# Interface mutations in a minibinder against an HxlR-type protein

A phenylalanine on a helix, in a site otherwise rich in arginines, marked the binding surface of the target, an HTH hxlR-type domain-containing protein from Actinomycetes.

Target sequence: MAGRGDPVSTPCDPDPAVSADMVSGEDVEDGESDIEVCRQVLQILALIGDKWSVLVIGQLRDRTLRFSEMHRRVVGISQRMLTLTLRQLERDGLVTRTVYPSVPPRVDYALTELGATLLDSVSALAGWAKTHRREINRNRDRYDADHPPRKQASARPARTAGGR

Starting 82-residue minibinder: SELLERLSDVHAQILDAVSAVSAFSEAEEGRESREFVRRYADSTDDAEIARLLRRFLDETAGEPGMSSEEMQERLERMARAQ

Modelled complex:
């Protein structure tokens, strides 16, 4: 089995039979197991769950940005976190980094062709979230009303009877 | 306010220049940011910015490792105090 296991507990089921359901179609090469492909797919899908990666890729839609422009557009990201995020995206082949030896020097970032294809999938998911966010929030509110935190519920002041 | 906008442009240039050197620690980023500020103050034709940056360098001479975010905050406070 490919050595892609996470030493911390993984949310993926280590049961090979369950993992195989994530792989369908004929893109499996000779010599690959269904489990190896499933782990690779889940690793790639984890990019969608990384807030900073998703926001950075979205800002690069059809444009090239300097570091400072991206830092301004991705509200709340620190300079260090943006640096780390861009390195990870460059390592994955989703972003290109071009250094111009001007005075002062500058660095430009753009999506690769591969990065642009990922953006389509990210955009579809973001669209779904925008459409359903209020319903999801209402459902959460209903659940929380029915399942108050036991320790926090006992710490909350009780509504006083007859008091105003 | 107009000075704060010009400072924002200076900060953007600092970020772009520092990102080009691929610094790996906060101390390296701080030293590169400070060196860039020094070079910018010596080369800019904006006299008000140059004076502000030189005052910043003098007042923070004993504070190595200041991040670019901390530099931006300090420079903005100094600009507002004028």
């Amino acid at each position: 089995m490919a050595g892609r296991g996470d030493p911390v507990s993984t949310p993926c089921d280590p049961d090979p039979a369950v993992s195989a359901d994530m792989v369908s179609g004929e893109d499996v090469e000779d010599g690959e197991s269904d489990i190896e492909v499933c782990r690779q797919v889940l690793q790639i899908l984890a990019l969608i769950g990384d807030k900073w990666s998703v926001l950075v890729i979205g800002q690069l839609r059809d444009r090239t940005l300097r570091f400072s422009e991206m830092h301004r557009r991705v509200v709340g990201i620190s300079q260090r976190m943006l640096t780390l995020t861009l390195r990870q995206l460059e390592r994955d082949g989703l972003v290109t980094r071009t250094v111009y030896p001007s005075v002062p020097p500058r660095v430009d970032y753009a999506l690769t062709e591969l990065g642009a294809t990922l953006l389509d999938s990210v955009s579809a998911l973001a669209g779904w979230a925008k459409t359903h966010r209020r319903e999801i929030n209402r459902n959460r509110d209903r659940y929380d009303a029915d399942h108050p935190p036991r320790k926090q519920a006992s710490a909350r002041p009780a509504r006083t009877a007859g008091g105003r | 306010s107009e000075l704060l906008e010009r400072l924002s442009d200076v900060h953007a240039q600092i970020l772009d220049a520092v990102s080009a050197v691929s610094a790996f620690s906060e101390a390296e980023e701080g030293r590169e940011s400070r060196e860039f500020v020094r070079r910018y103050a010596d080369s800019t034709d904006d006299a008000e910015i140059a004076r502000l940056l030189r005052r910043f360098l003098d007042e923070t001479a004993g504070e190595p490792g200041m991040s670019s975010e901390e530099m931006q905050e300090r420079l903005e406070r100094m600009a507002r105090a004028q």

All structures and binding outcomes described here were computed, and none was measured.

In the starting model, L15 on binder helix 1 lay against that phenylalanine, F67, and against target S68, H71 and Q79. Binder D16 engaged target R66 and S68, while binder helix 4 reached target Q79. Each step mutated the best design so far, called the reference, and was compared with it.

## 1. F24R

The predicted effect of F24R on binding was favorable. In the loop after binder helix 1, F24 had rested against target R87. R24 only grazed target R80, while binder E29 gained a salt bridge to that same arginine. The benefit may therefore have come indirectly, through the new charge pair. R24 was carried forward.

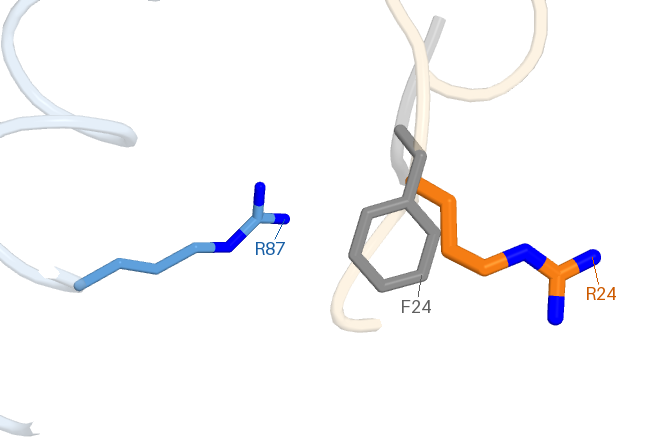
F24R beside target R87, with the old side chain in gray, the new one in orange and the target in blue. Dashes in these pictures mark polar contacts in a single prediction; a bond that most other predictions lack is treated as absent in the text.

## 2. A17E and Q72A

Following A17E and Q72A, the binder was predicted to bind far more weakly. A17, on helix 1, had lightly touched target P105, and Q72, on helix 4, had made no lasting contact. The variant could not be placed reliably on the target. A long, charged side chain may fit poorly beside the proline, but neither mutation was tested alone. Both were dropped.

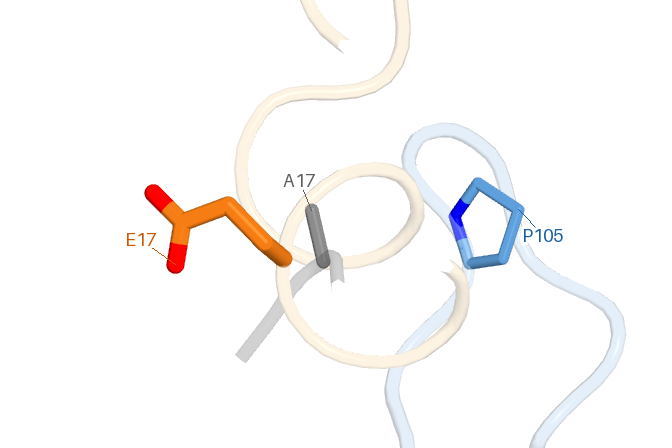
A17E beside target P105.

## 3. A20L and S25M

Applied to the reference, A20L and S25M were predicted to be highly detrimental to binding. A20, on helix 1, had sat against target P105, and loop residue S25 had brushed target R80. No dependable binding pose emerged. Leucine may have overfilled a space suited to a methyl group, although methionine could also have contributed. The reference was unchanged.

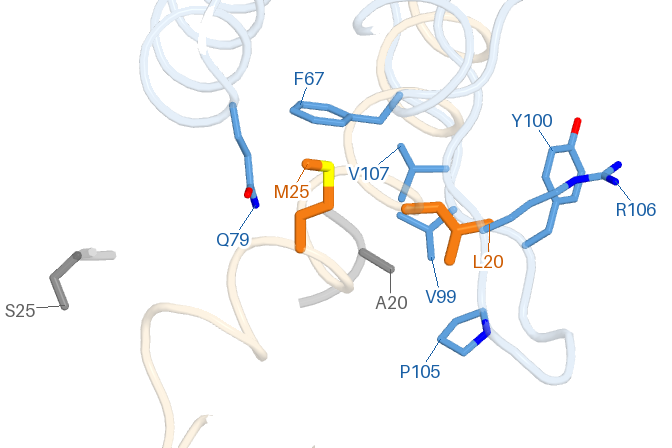
A20L and S25M overlaid on the earlier pose, with target F67, Q79, P105 and V107 among the residues drawn.

## 4. A17I and F36L

What A17I and F36L produced was much weaker predicted binding. Both positions had faced a target loop, with binder A17 grazing its P105 and F36, on binder helix 2, lying against its P104. The variant's position was uncertain. Aromatic rings stack well on proline, so losing the ring was one plausible cause and crowding at position 17 another. Neither mutation was kept.

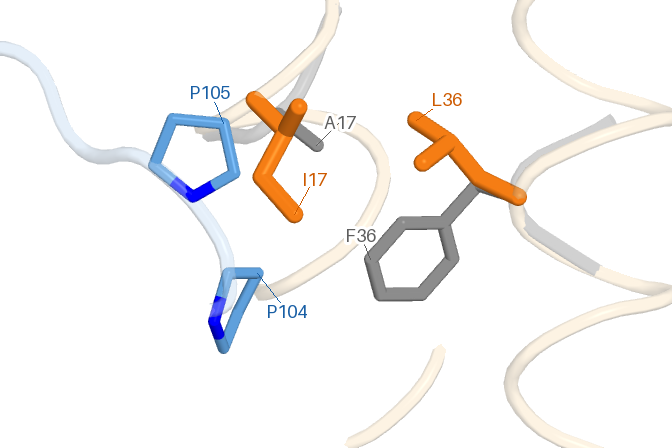
A17I and F36L overlaid on the earlier pose, beside target P104 and P105.

## 5. V18A and F36I

The computed effect of V18A and F36I on binding was unfavorable. V18, on helix 1, had made marginal contact with target Q79, and F36 had met target P104. The variant yielded no trustworthy complex. This second setback with an aliphatic residue at position 36 was consistent with a preference for the ring, but again did not isolate it. The reference stood.

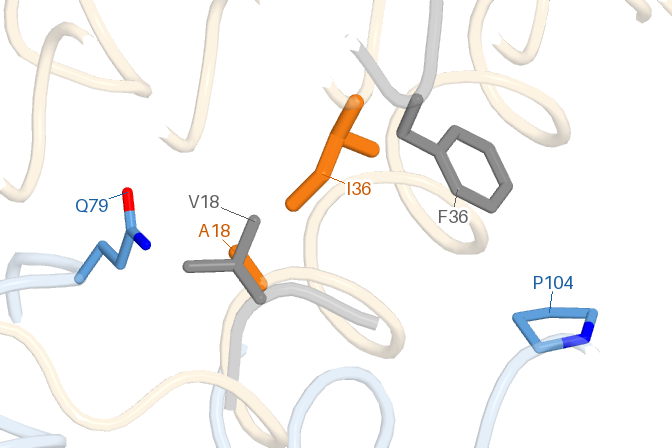
V18A and F36I with target Q79 and P104.

## 6. S19F and A20D

Following S19F and A20D, the binder was expected to bind far more weakly. Near the end of helix 1, S19 had contacted target F67 and formed a backbone hydrogen bond to target R97, while A20 had lain against target P105. No reliable pose remained. Bulk at position 19 or charge against the nonpolar proline could have unseated the helix. The pair was discarded.

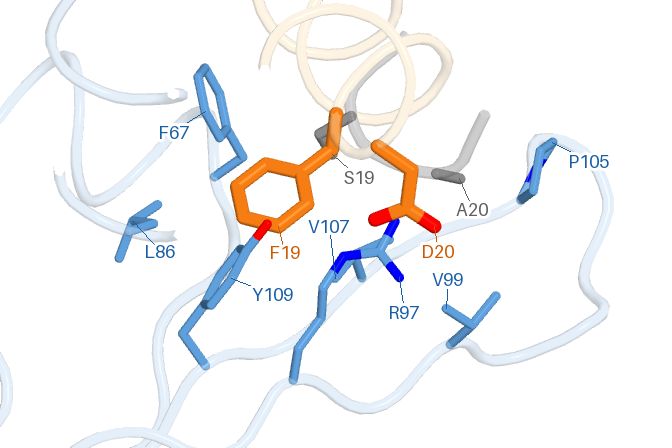
S19F and A20D overlaid on the earlier pose, among target residues including F67, R97, P105 and Y109.

## 7. D16E and S25R

D16E and S25R together were predicted to be strongly detrimental to binding. In the reference, D16 had nestled against target R66 and S68, hydrogen bonding to the S68 side chain and the backbone of F67 and S68. The variant could not be positioned with confidence. Glutamate keeps the charge, but its extra methylene may have misaligned these bonds. In the binder loop, R25 might also have repelled target R80, which S25 had skimmed. Neither was retained.

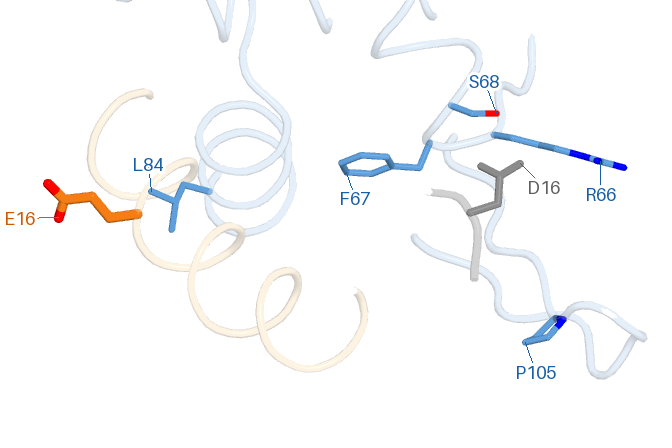
D16E overlaid on the earlier pose, with target residues including R66, F67 and S68.

## 8. V21A and E69D

What V21A and E69D produced was tighter predicted binding. Position 21, on helix 1, had no stable target contact before or after. On helix 4, E69 had touched target S78 and hydrogen bonded to the Q79 backbone. D69 kept that bond, leaned on Q79 instead of S78 and added a hydrogen bond to target H71. Binder S19 also gained a hydrogen bond to target Y109, and the backbone of binder S68 gained one to target Q79. The shorter acid may have seated helix 4 better, although V21A could have contributed. Both entered the reference.

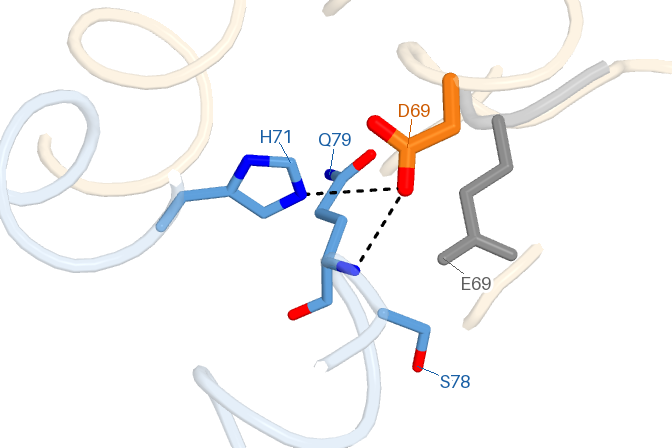
E69D with target H71, S78 and Q79.

## 9. H11N and R24Y

The modelled effect of H11N and R24Y on binding was unfavorable. On helix 1, N11 lost the histidine's faint contact with target H71. Loop residue R24 had only brushed target R80 and R87, whereas Y24 rested on R87 and made a backbone hydrogen bond to R80. Binder Q72 gained a hydrogen bond to target Q79, but the bonds from binder D69 to target H71 and from the binder S68 backbone to Q79 disappeared. Losses elsewhere may thus have outweighed closer contact at the loop. Both mutations were set aside.

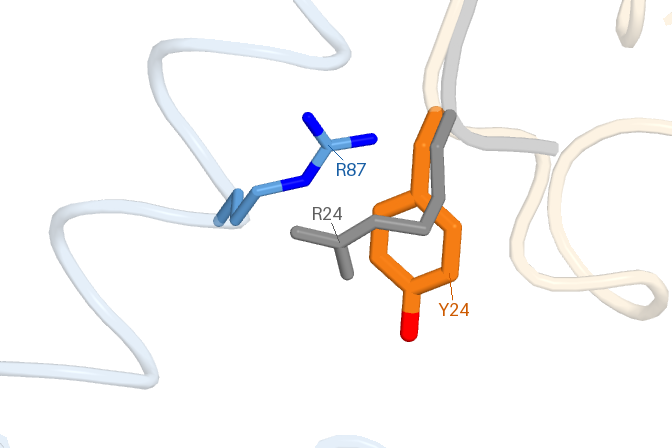
R24Y beside target R87.

## 10. S19V and A20K

Following S19V and A20K, predicted binding was much weaker. Binder S19 had engaged target F67, R97 and Y109, and A20 had met target P105, but the variant had no well-defined pose. As in steps 3 and 6, larger side chains here accompanied a large loss, suggesting little spare room under this end of helix 1. The reference was retained.

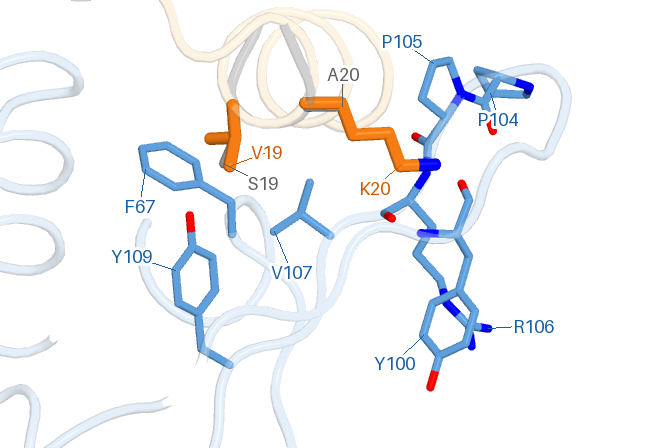
S19V and A20K overlaid on the earlier pose, with target residues including F67, P105 and Y109.

## 11. A12D and S68V

Applied to the reference, A12D and S68V were predicted to benefit binding. On helix 1, A12 had scarcely reached target S68, whereas D12 pressed against it and formed a salt bridge with target R72. On helix 4, binder V68 replaced the serine's hydrogen bonds to target Q79 with packing. Binder S8 gained a hydrogen bond to target R72, and binder E29 now bonded to target Q79 and lay against R80, although binder D69 lost its bond to target H71. The new charge pair plausibly helped, but the two effects were not separated. Both mutations were carried forward.

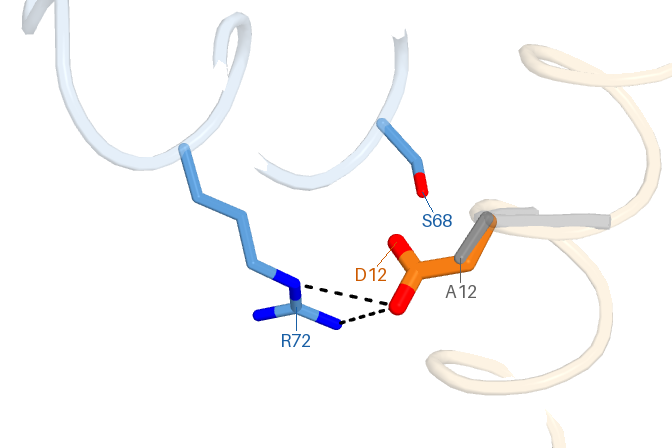
A12D with target S68 and R72.

## 12. S19A and M66L

S19A and M66L produced tighter binding in the prediction. A19 preserved the contact with target F67 and the backbone hydrogen bond to target R97, while giving up the bond to target Y109, which thus appeared dispensable. Binder loop position 66 had no persistent target contact in either form, and binder E26 gained contact with target R80. Alanine favors helices and may have suited the aromatic surface, though L66 could have acted through the binder's fold. Both joined the reference.

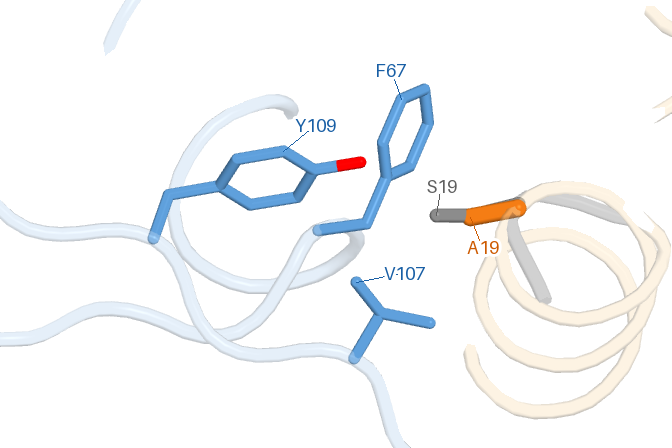
S19A with target F67, V107 and Y109.

## 13. E26D and E29D

The predicted effect of E26D and E29D, both on helix 2, was unfavorable for binding. D26 stayed against target R80 and added a salt bridge to it. D29 kept the hydrogen bond to target Q79 but lost its packing and salt bridge with R80. The relocated charge pair apparently did not replace the longer reach of E29, which had spanned both target residues. The glutamates were kept.

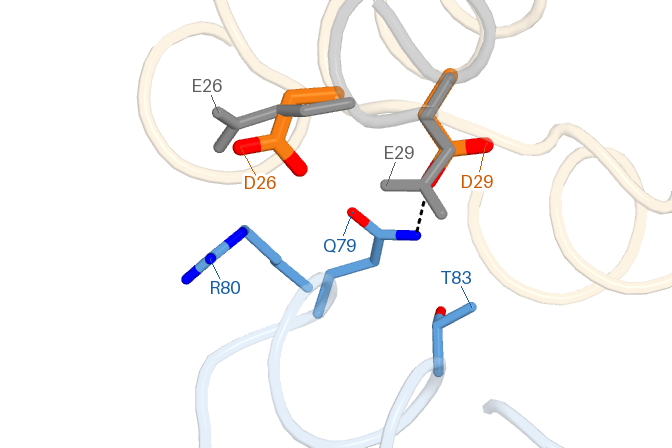
E26D and E29D with target Q79, R80 and T83.

## 14. D16S

Following D16S, the binder was predicted to bind far more weakly. D16 had formed a salt bridge with target R66 and hydrogen bonds to the backbone and side chain of target S68. With serine, no credible pose was found. This single mutation isolated the importance of position 16, where a short, neutral hydroxyl presumably could not sustain the carboxylate's network. D16 remained in the reference.

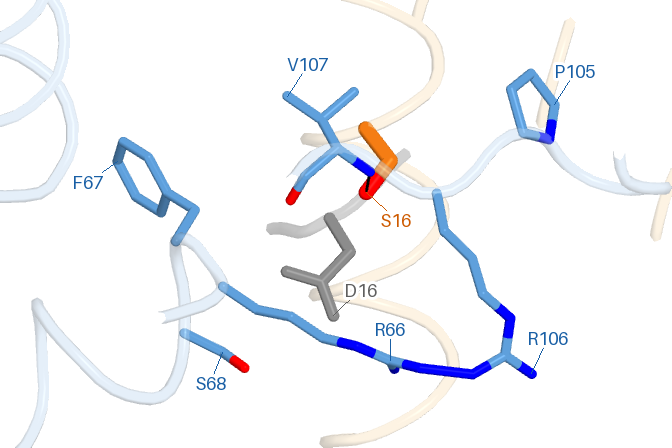
D16S with target residues including R66, F67 and S68.

## 15. E29R and D69S

Applied together, E29R and D69S were predicted to be severely detrimental to binding. On helix 2, R29 lost the glutamate's bonds to target Q79 and R80 and placed a positive charge near R80. On helix 4, S69 lost the aspartate's hold on target S78 and Q79. Binder V68 also parted from Q79, although binder F36 regained contact with target P104. Charge repulsion and a loosened helix 4 probably both contributed. Neither mutation was adopted.

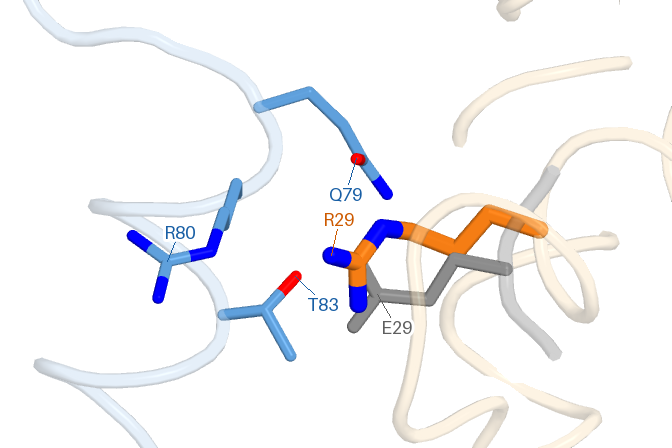
E29R with target Q79, R80 and T83.

## Final design and target preferences

The best design came from step 12 and was predicted to bind far better than the start, with a confidently modelled interface. It carried A12D, S19A, V21A, F24R, M66L, S68V and E69D.

Final sequence: SELLERLSDVHDQILDAVAAASARSEAEEGRESREFVRRYADSTDDAEIARLLRRFLDETAGEPGLSVDEMQERLERMARAQ

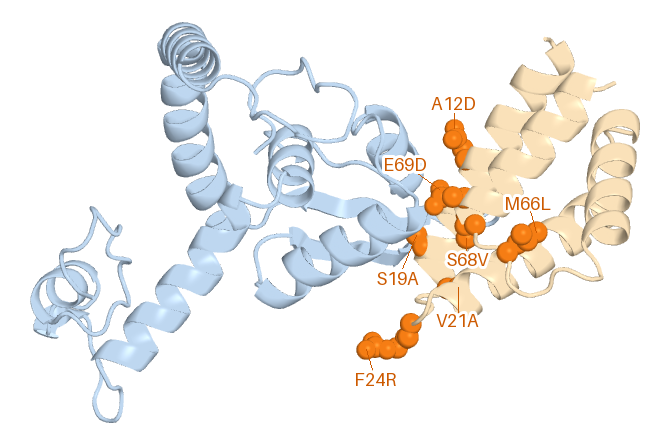
The final complex, with the target in pale blue, the binder in pale orange and side chains that differ from the start as orange spheres.

The predictions favored a closely fitted helix 1, with L15 against target F67 and aspartate at position 16 to engage target R66 and S68. They favored alanine at binder positions 19 and 20, facing target F67 and P105. Around this core, the preferred binder residues were mostly acids of suitable length: D12 for target R72, E29 for target Q79 and R80, and D69, beside nonpolar V68, for target Q79.

The predictions argued against larger side chains at binder positions 17, 19 and 20, aromatics at 24, a shorter or positive residue at 29, serine at 69, and replacement of D16 or F36. Only F24R and D16S were tested alone, so the other preferences were inferred from paired mutations and modelled contacts.